# Swapping side chains on a minibinder for a universal stress protein

The target is a universal stress protein from Enterobacterales, or possibly one domain of it. Its binding site combines a strand near the end of the chain with neighboring loops and helices.

Target sequence: MANKYLVAIDLLEDNRIQRMIADIQFLGSKPENYFHFITVMPNLRSLEAYGLNCDSPSVVEKKQQALILLTEKLERCVKQQFNLPKEQYQCHAVIGTPNYNILELAENIDADTIIIGSSSRNQRNILLGSTADYIVNNTSRSVMVIRK

Starting minibinder, 72 residues: MKTANEIIGQAMAEMSELIPAGRLLIDIDHNDDDPTLADAEIIFRKNGKKNTISLKIDMEKEEYTYEYEEEN

This is the structural model for those sequences.
Amino acid sequence: MANKYLVAIDLLEDNRIQRMIADIQFLGSKPENYFHFITVMPNLRSLEAYGLNCDSPSVVEKKQQALILLTEKLERCVKQQFNLPKEQYQCHAVIGTPNYNILELAENIDADTIIIGSSSRNQRNILLGSTADYIVNNTSRSVMVIRK
Amino acid sequence: MKTANEIIGQAMAEMSELIPAGRLLIDIDHNDDDPTLADAEIIFRKNGKKNTISLKIDMEKEEYTYEYEEEN
């Protein structure tokens, strides 16, 4: 049965990515499965934290450049970590609120399952609480949470 | 050895009569001290009540044990 996964990647949290590797590779060993990877950068002030340098003169051009660079960073991460055939996935970079954008993309692609990393239960993340808790409580879609 | 997700899939197939079609929450907690071990929960609603299958997974031995709980 073909499954469509939406995988939320936090590029600042390498430990969460490492915990997903084997599980994503297993799911991807089934050629009927398809993956959408999403990363959400909160705002343009975050560029330095992501290791991105944008020197465009306007806010519009800077945002466009940032999205290109963020997409390339996500694509490199996915290619290097998950070893999926290129035909089995696509990547999405967004600037904005993680909770809203993850749920909106899940709906737009009609995802079967959202896969998201989380820290241990007693640890805050930089996204003002657990993004995983928000997603679990605000979607009717299946959710897989992979903790560190 | 099998991945945590592979063993969870095996468990779900073996317990297919307990797990309804529809929404599932699968929560996988990999062991920081031993990478061959993981705990997982499969959570769903049945007749409006939360049901939890708790798995203890050994990826090296390719085995799991489970407990099943329905909320009061």

The binder's first strand pairs with the backbone of target V143, V145 and R147, while its first helix lies against target D23, F26 and M144. None of these binders has been made or assayed, so every structure and outcome is a prediction. Each trial alters the template, meaning the best design so far, and is compared with it.

## Trial 1: L25→V

L25→V, in the binder's pairing strand, scores far above the template. Leucine touches target V136 and V143, whereas valine touches only V136, so added contact does not explain the gain. Valine's branched side chain favors strands and may steady the pairing. The swap is carried forward.

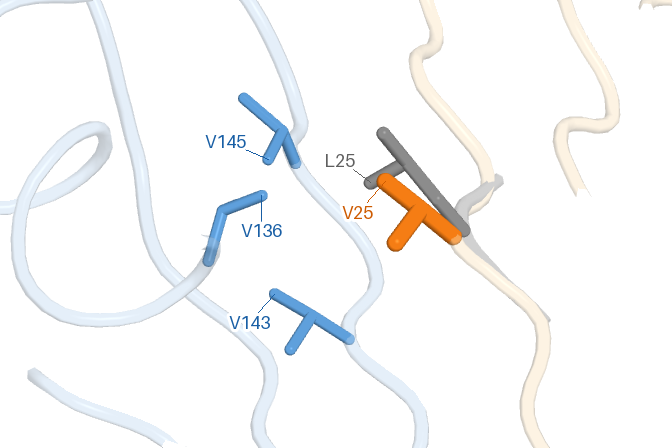
L25→V, with the old side chain gray, the new one orange, and target V136, V143 and V145 blue. Only one of the repeated predictions is pictured each time, with dashes for its possible hydrogen bonds; the description keeps to bonds found in a majority of the models.

## Trial 2: E6→A

The helix swap E6→A scores about level with the template. Alanine rests against target F26 as glutamate does, suggesting that the acidic group adds little here. The template keeps E6.

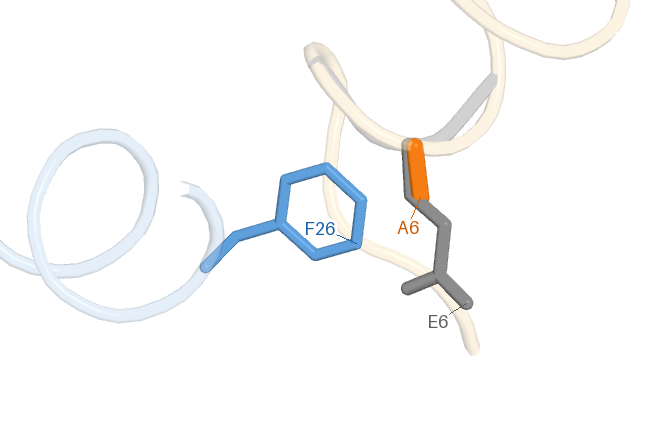
E6→A beside target F26.

## Trial 3: L24→S

L24→S, in the pairing strand, scores below the template and is dropped. Backbone hydrogen bonds to target S142 and V143 persist, so the contacts leave the decline unexplained. Serine may support the binder's own fold less well.

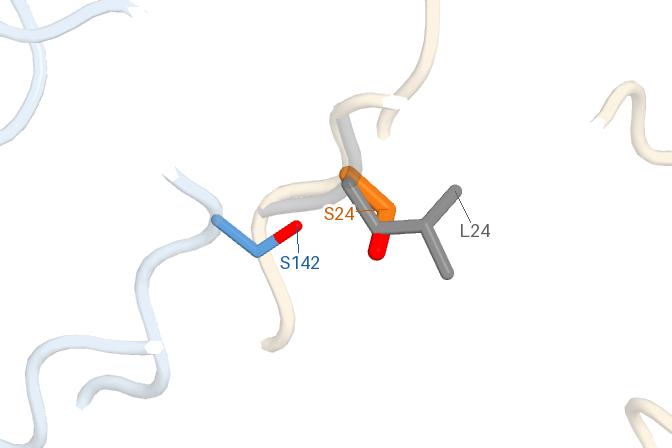
L24→S beside target S142.

## Trial 4: V25→M and D29→E

Together, the strand swaps V25→M and D29→E score far below the template. Binder V25 normally meets target V136, and binder D29 meets target R147, but this variant cannot be reliably placed on the target. The longer side chains may fit poorly, though neither can be blamed alone.

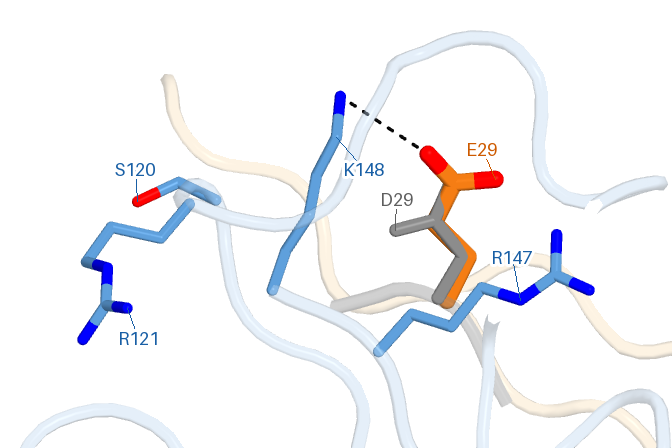
D29→E with target S120, R121, R147 and K148.

## Trial 5: D32→N

With D32→N, in the loop after the strand, the design scores about the same as the template. Salt bridges to target R19 and K148 become hydrogen bonds, so a neutral polar group appears sufficient. Binder D32 stays.

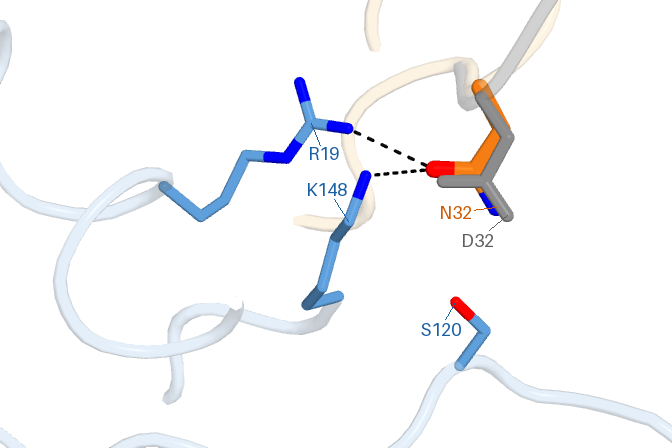
D32→N with target R19, S120 and K148.

## Trial 6: D27→E and D32→H

The pair D27→E and D32→H scores far below the template. On the strand, glutamate keeps the salt bridge to target R147 but shifts its packing from that residue to target V145. Histidine loses the loop's bridges to target R19 and K148 without finding a lasting partner, and binder D29 loses contact with target R147. Either swap could be responsible, and neither is kept.

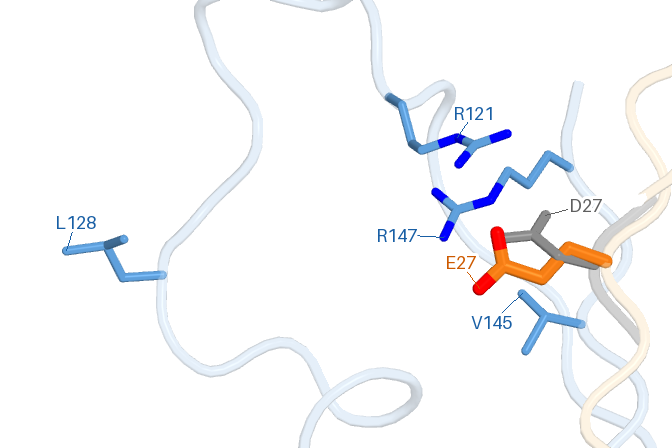
D27→E with target R121, L128, V145 and R147.

## Trial 7: R23→Y

R23→Y, in the loop before the strand, scores far below the template. Arginine donates hydrogen bonds to the backbone of target V136, T139 and R141 and lies against S140 and R141. With tyrosine, no dependable bound arrangement emerges, probably because a rigid, neutral ring cannot reproduce those bonds.

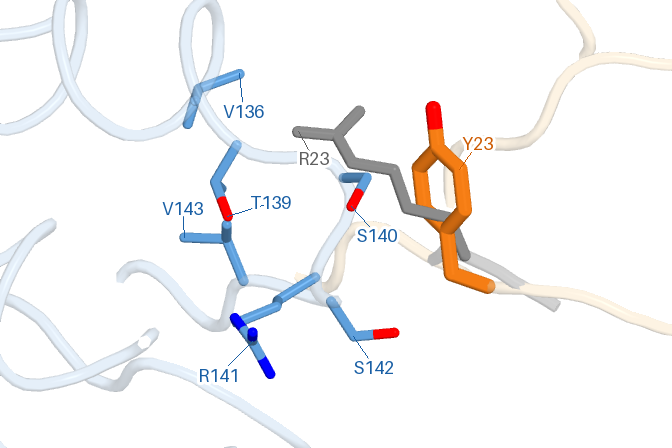
R23→Y laid onto the earlier design's pose, with target V136 and T139 through V143.

## Trial 8: N31→W and D32→Y

Combining the loop swaps N31→W and D32→Y gives a design that scores far below the template. Binder N31 only grazes target R19, while binder D32 bridges to target R19 and K148. With both aromatics, the binder's placement becomes uncertain. Added bulk or lost polar contacts could explain this, but the swaps' effects cannot be separated.

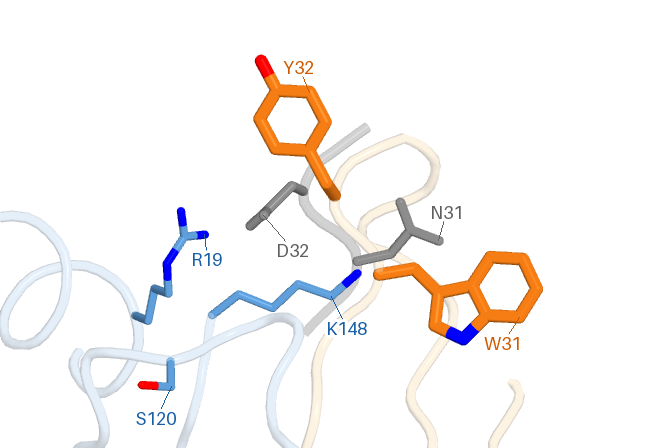
N31→W and D32→Y with target R19, S120 and K148.

## Trial 9: R23→K

R23→K scores roughly even with the template. Lysine gives up target R141 but still bonds to the backbone of target V136 and T139 and touches S140. Set beside the tyrosine result, this suggests that a flexible, positively charged donor is what matters. Arginine remains.

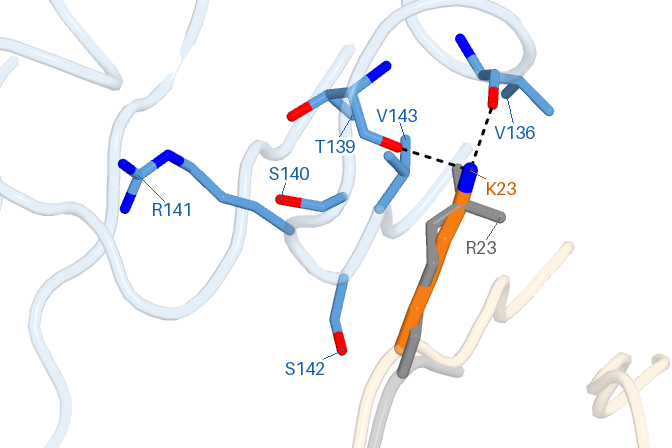
R23→K with target V136 and T139 through V143.

## Trial 10: G9→E and S16→G

Made together, G9→E and S16→G score above the template. Helix position 9, previously without a steady partner, now lies against target F26 and forms a salt bridge with target K30. Loop position 16 makes no lasting target contact before or after. Meanwhile, binder H30 loses its hydrogen bond to target D23, and binder D32 its bridge to target R19. The new helix contacts are a plausible source of the gain, but neither swap is tried alone. Both enter the template.

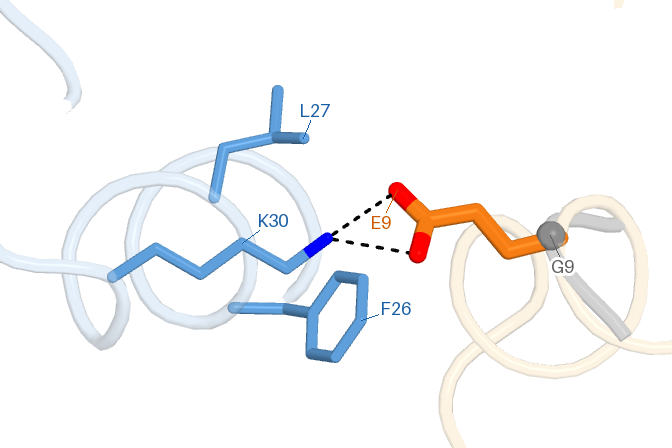
G9→E with target F26, L27 and K30.

## Trial 11: D29→P

The strand swap D29→P scores far below the template. Aspartate leans on target R147, whereas the proline variant has no trustworthy placement. Proline restricts the backbone and lacks an amide hydrogen, so it may distort the strand.

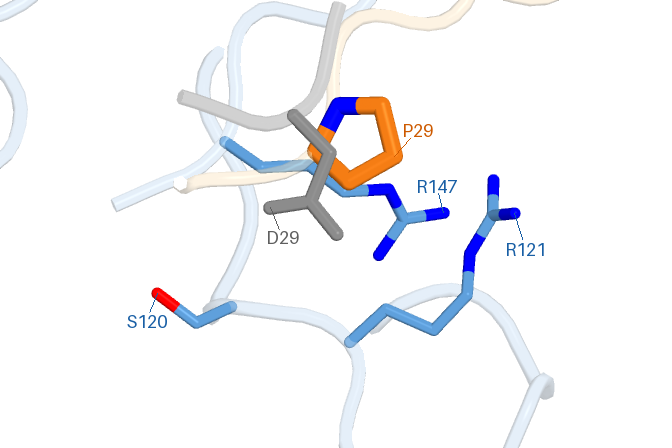
D29→P laid onto the earlier design's pose, with target S120, R121 and R147.

## Trial 12: R23→Y

Tried on the updated template, R23→Y again scores far below it. Arginine's bonds to the backbone of target V136, T139 and R141 give way to an unreliable model of the complex. The added helix contacts apparently cannot compensate.

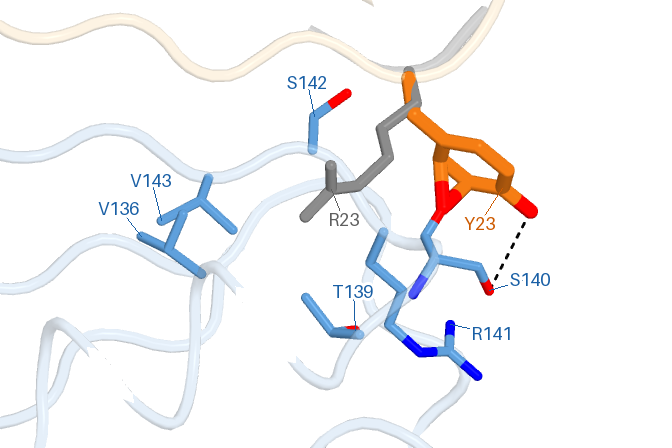
R23→Y with target V136 and T139 through V143.

## Trial 13: D27→P

D27→P scores below the template. Here aspartate forms salt bridges with target R121 and R147, while proline merely brushes target V145 and R147. Binder H30 also loses contact with target R19. Both the missing charge and a strained strand may contribute, and D27 is retained.

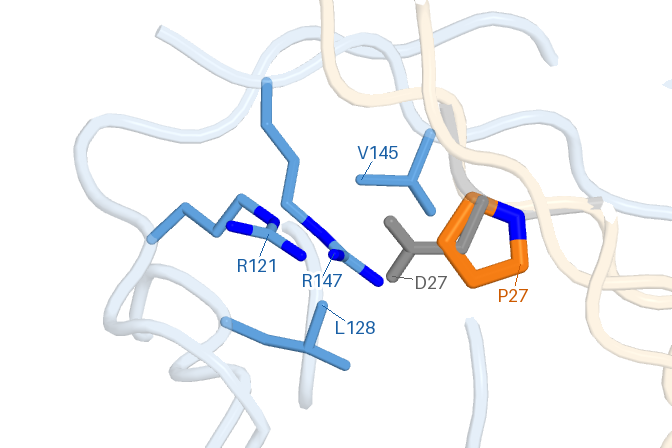
D27→P with target R121, L128, V145 and R147.

## Trial 14: N5→L

In the first helix, N5→L scores above the template. Leucine preserves the backbone hydrogen bond to target D23 and the packing against target D23, F26 and M144, and it also reaches L27. This largely hydrophobic patch probably suits leucine better than a polar amide. Elsewhere, binder T3 gains a hydrogen bond to target D23, while binder I28 loses contact with target M144. The swap joins the template.

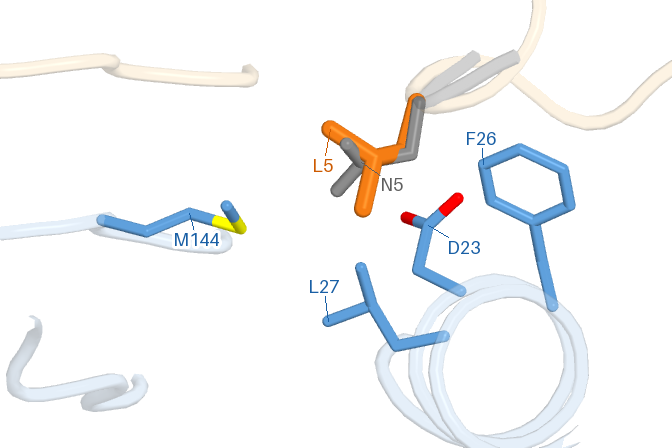
N5→L with target D23, F26, L27 and M144.

## Trial 15: A4→Y

At the adjacent helix position, A4→Y scores below the template and is set aside. Like alanine, tyrosine only skims target D23, so its bulk adds no real contact. Binder D29 loses a salt bridge that it makes to target R121 in the current template, which may reflect a shift in how the binder sits.

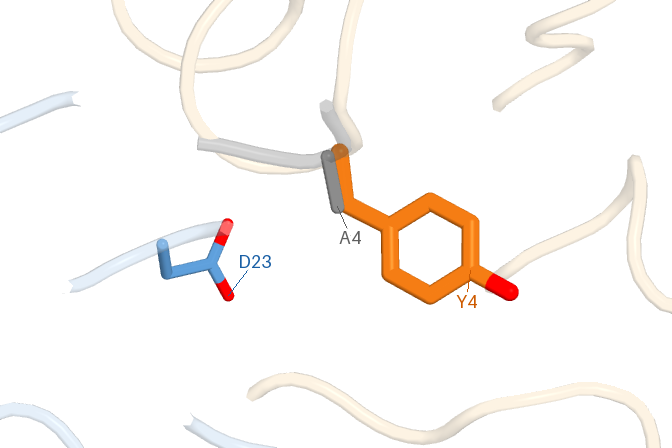
A4→Y beside target D23.

## Trial 16: V25→R

V25→R scores far below the template. Arginine still touches target V136 but brings a positive charge close to target R147. Binder D27 loses its bridge to target R121 and its packing against target V145 and R147, although binder I28 regains target M144. Repulsion and crowding are likely causes, and valine stays.

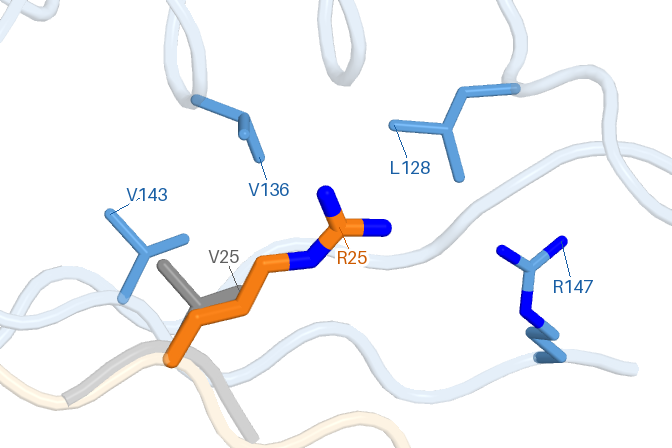
V25→R with target L128, V136, V143 and R147.

## The resulting design

The best design overall is the template from trial 14. It carries N5→L, G9→E, S16→G and L25→V, scores far above the start, and has a confidently predicted interface.

Final sequence: MKTALEIIEQAMAEMGELIPAGRLVIDIDHNDDDPTLADAEIIFRKNGKKNTISLKIDMEKEEYTYEYEEEN

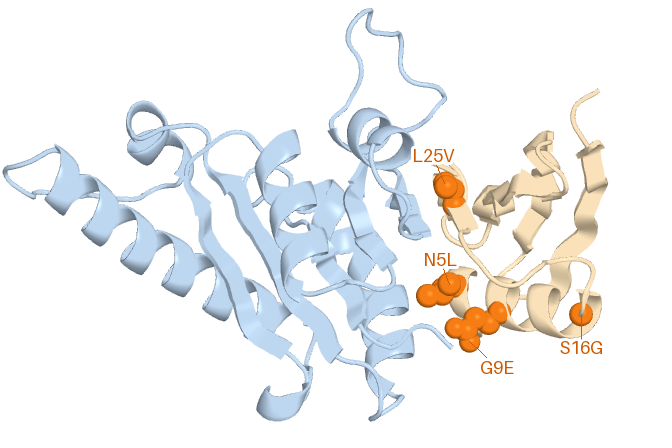
The whole final complex, with the target pale blue, the binder pale orange, and side chains that differ from the start as orange spheres.

## What this target wants

The predictions favor a binder strand whose positions 24, 26 and 28 pair with the backbone of target V143, V145 and R147. Along it, they prefer leucine to serine at 24, compact valine at 25, and aspartates at 27 and 29 facing target R121 and R147. In the flanking loops, binder position 23 suits arginine or lysine, which bond to the target backbone, and position 32 suits aspartate or asparagine.

On the binder's helix, the models favor leucine at 5 against target F26, L27 and M144. Glutamate at 9, near target K30, is favored in combination with glycine at 16, while position 6 tolerates alanine.

The predictions argue against proline at binder positions 27 or 29, arginine at 25, and tyrosine at 4 or 23. They also disfavor methionine at 25, glutamate at 27 or 29, and aromatic rings at 31 or 32, though that evidence comes only from paired swaps.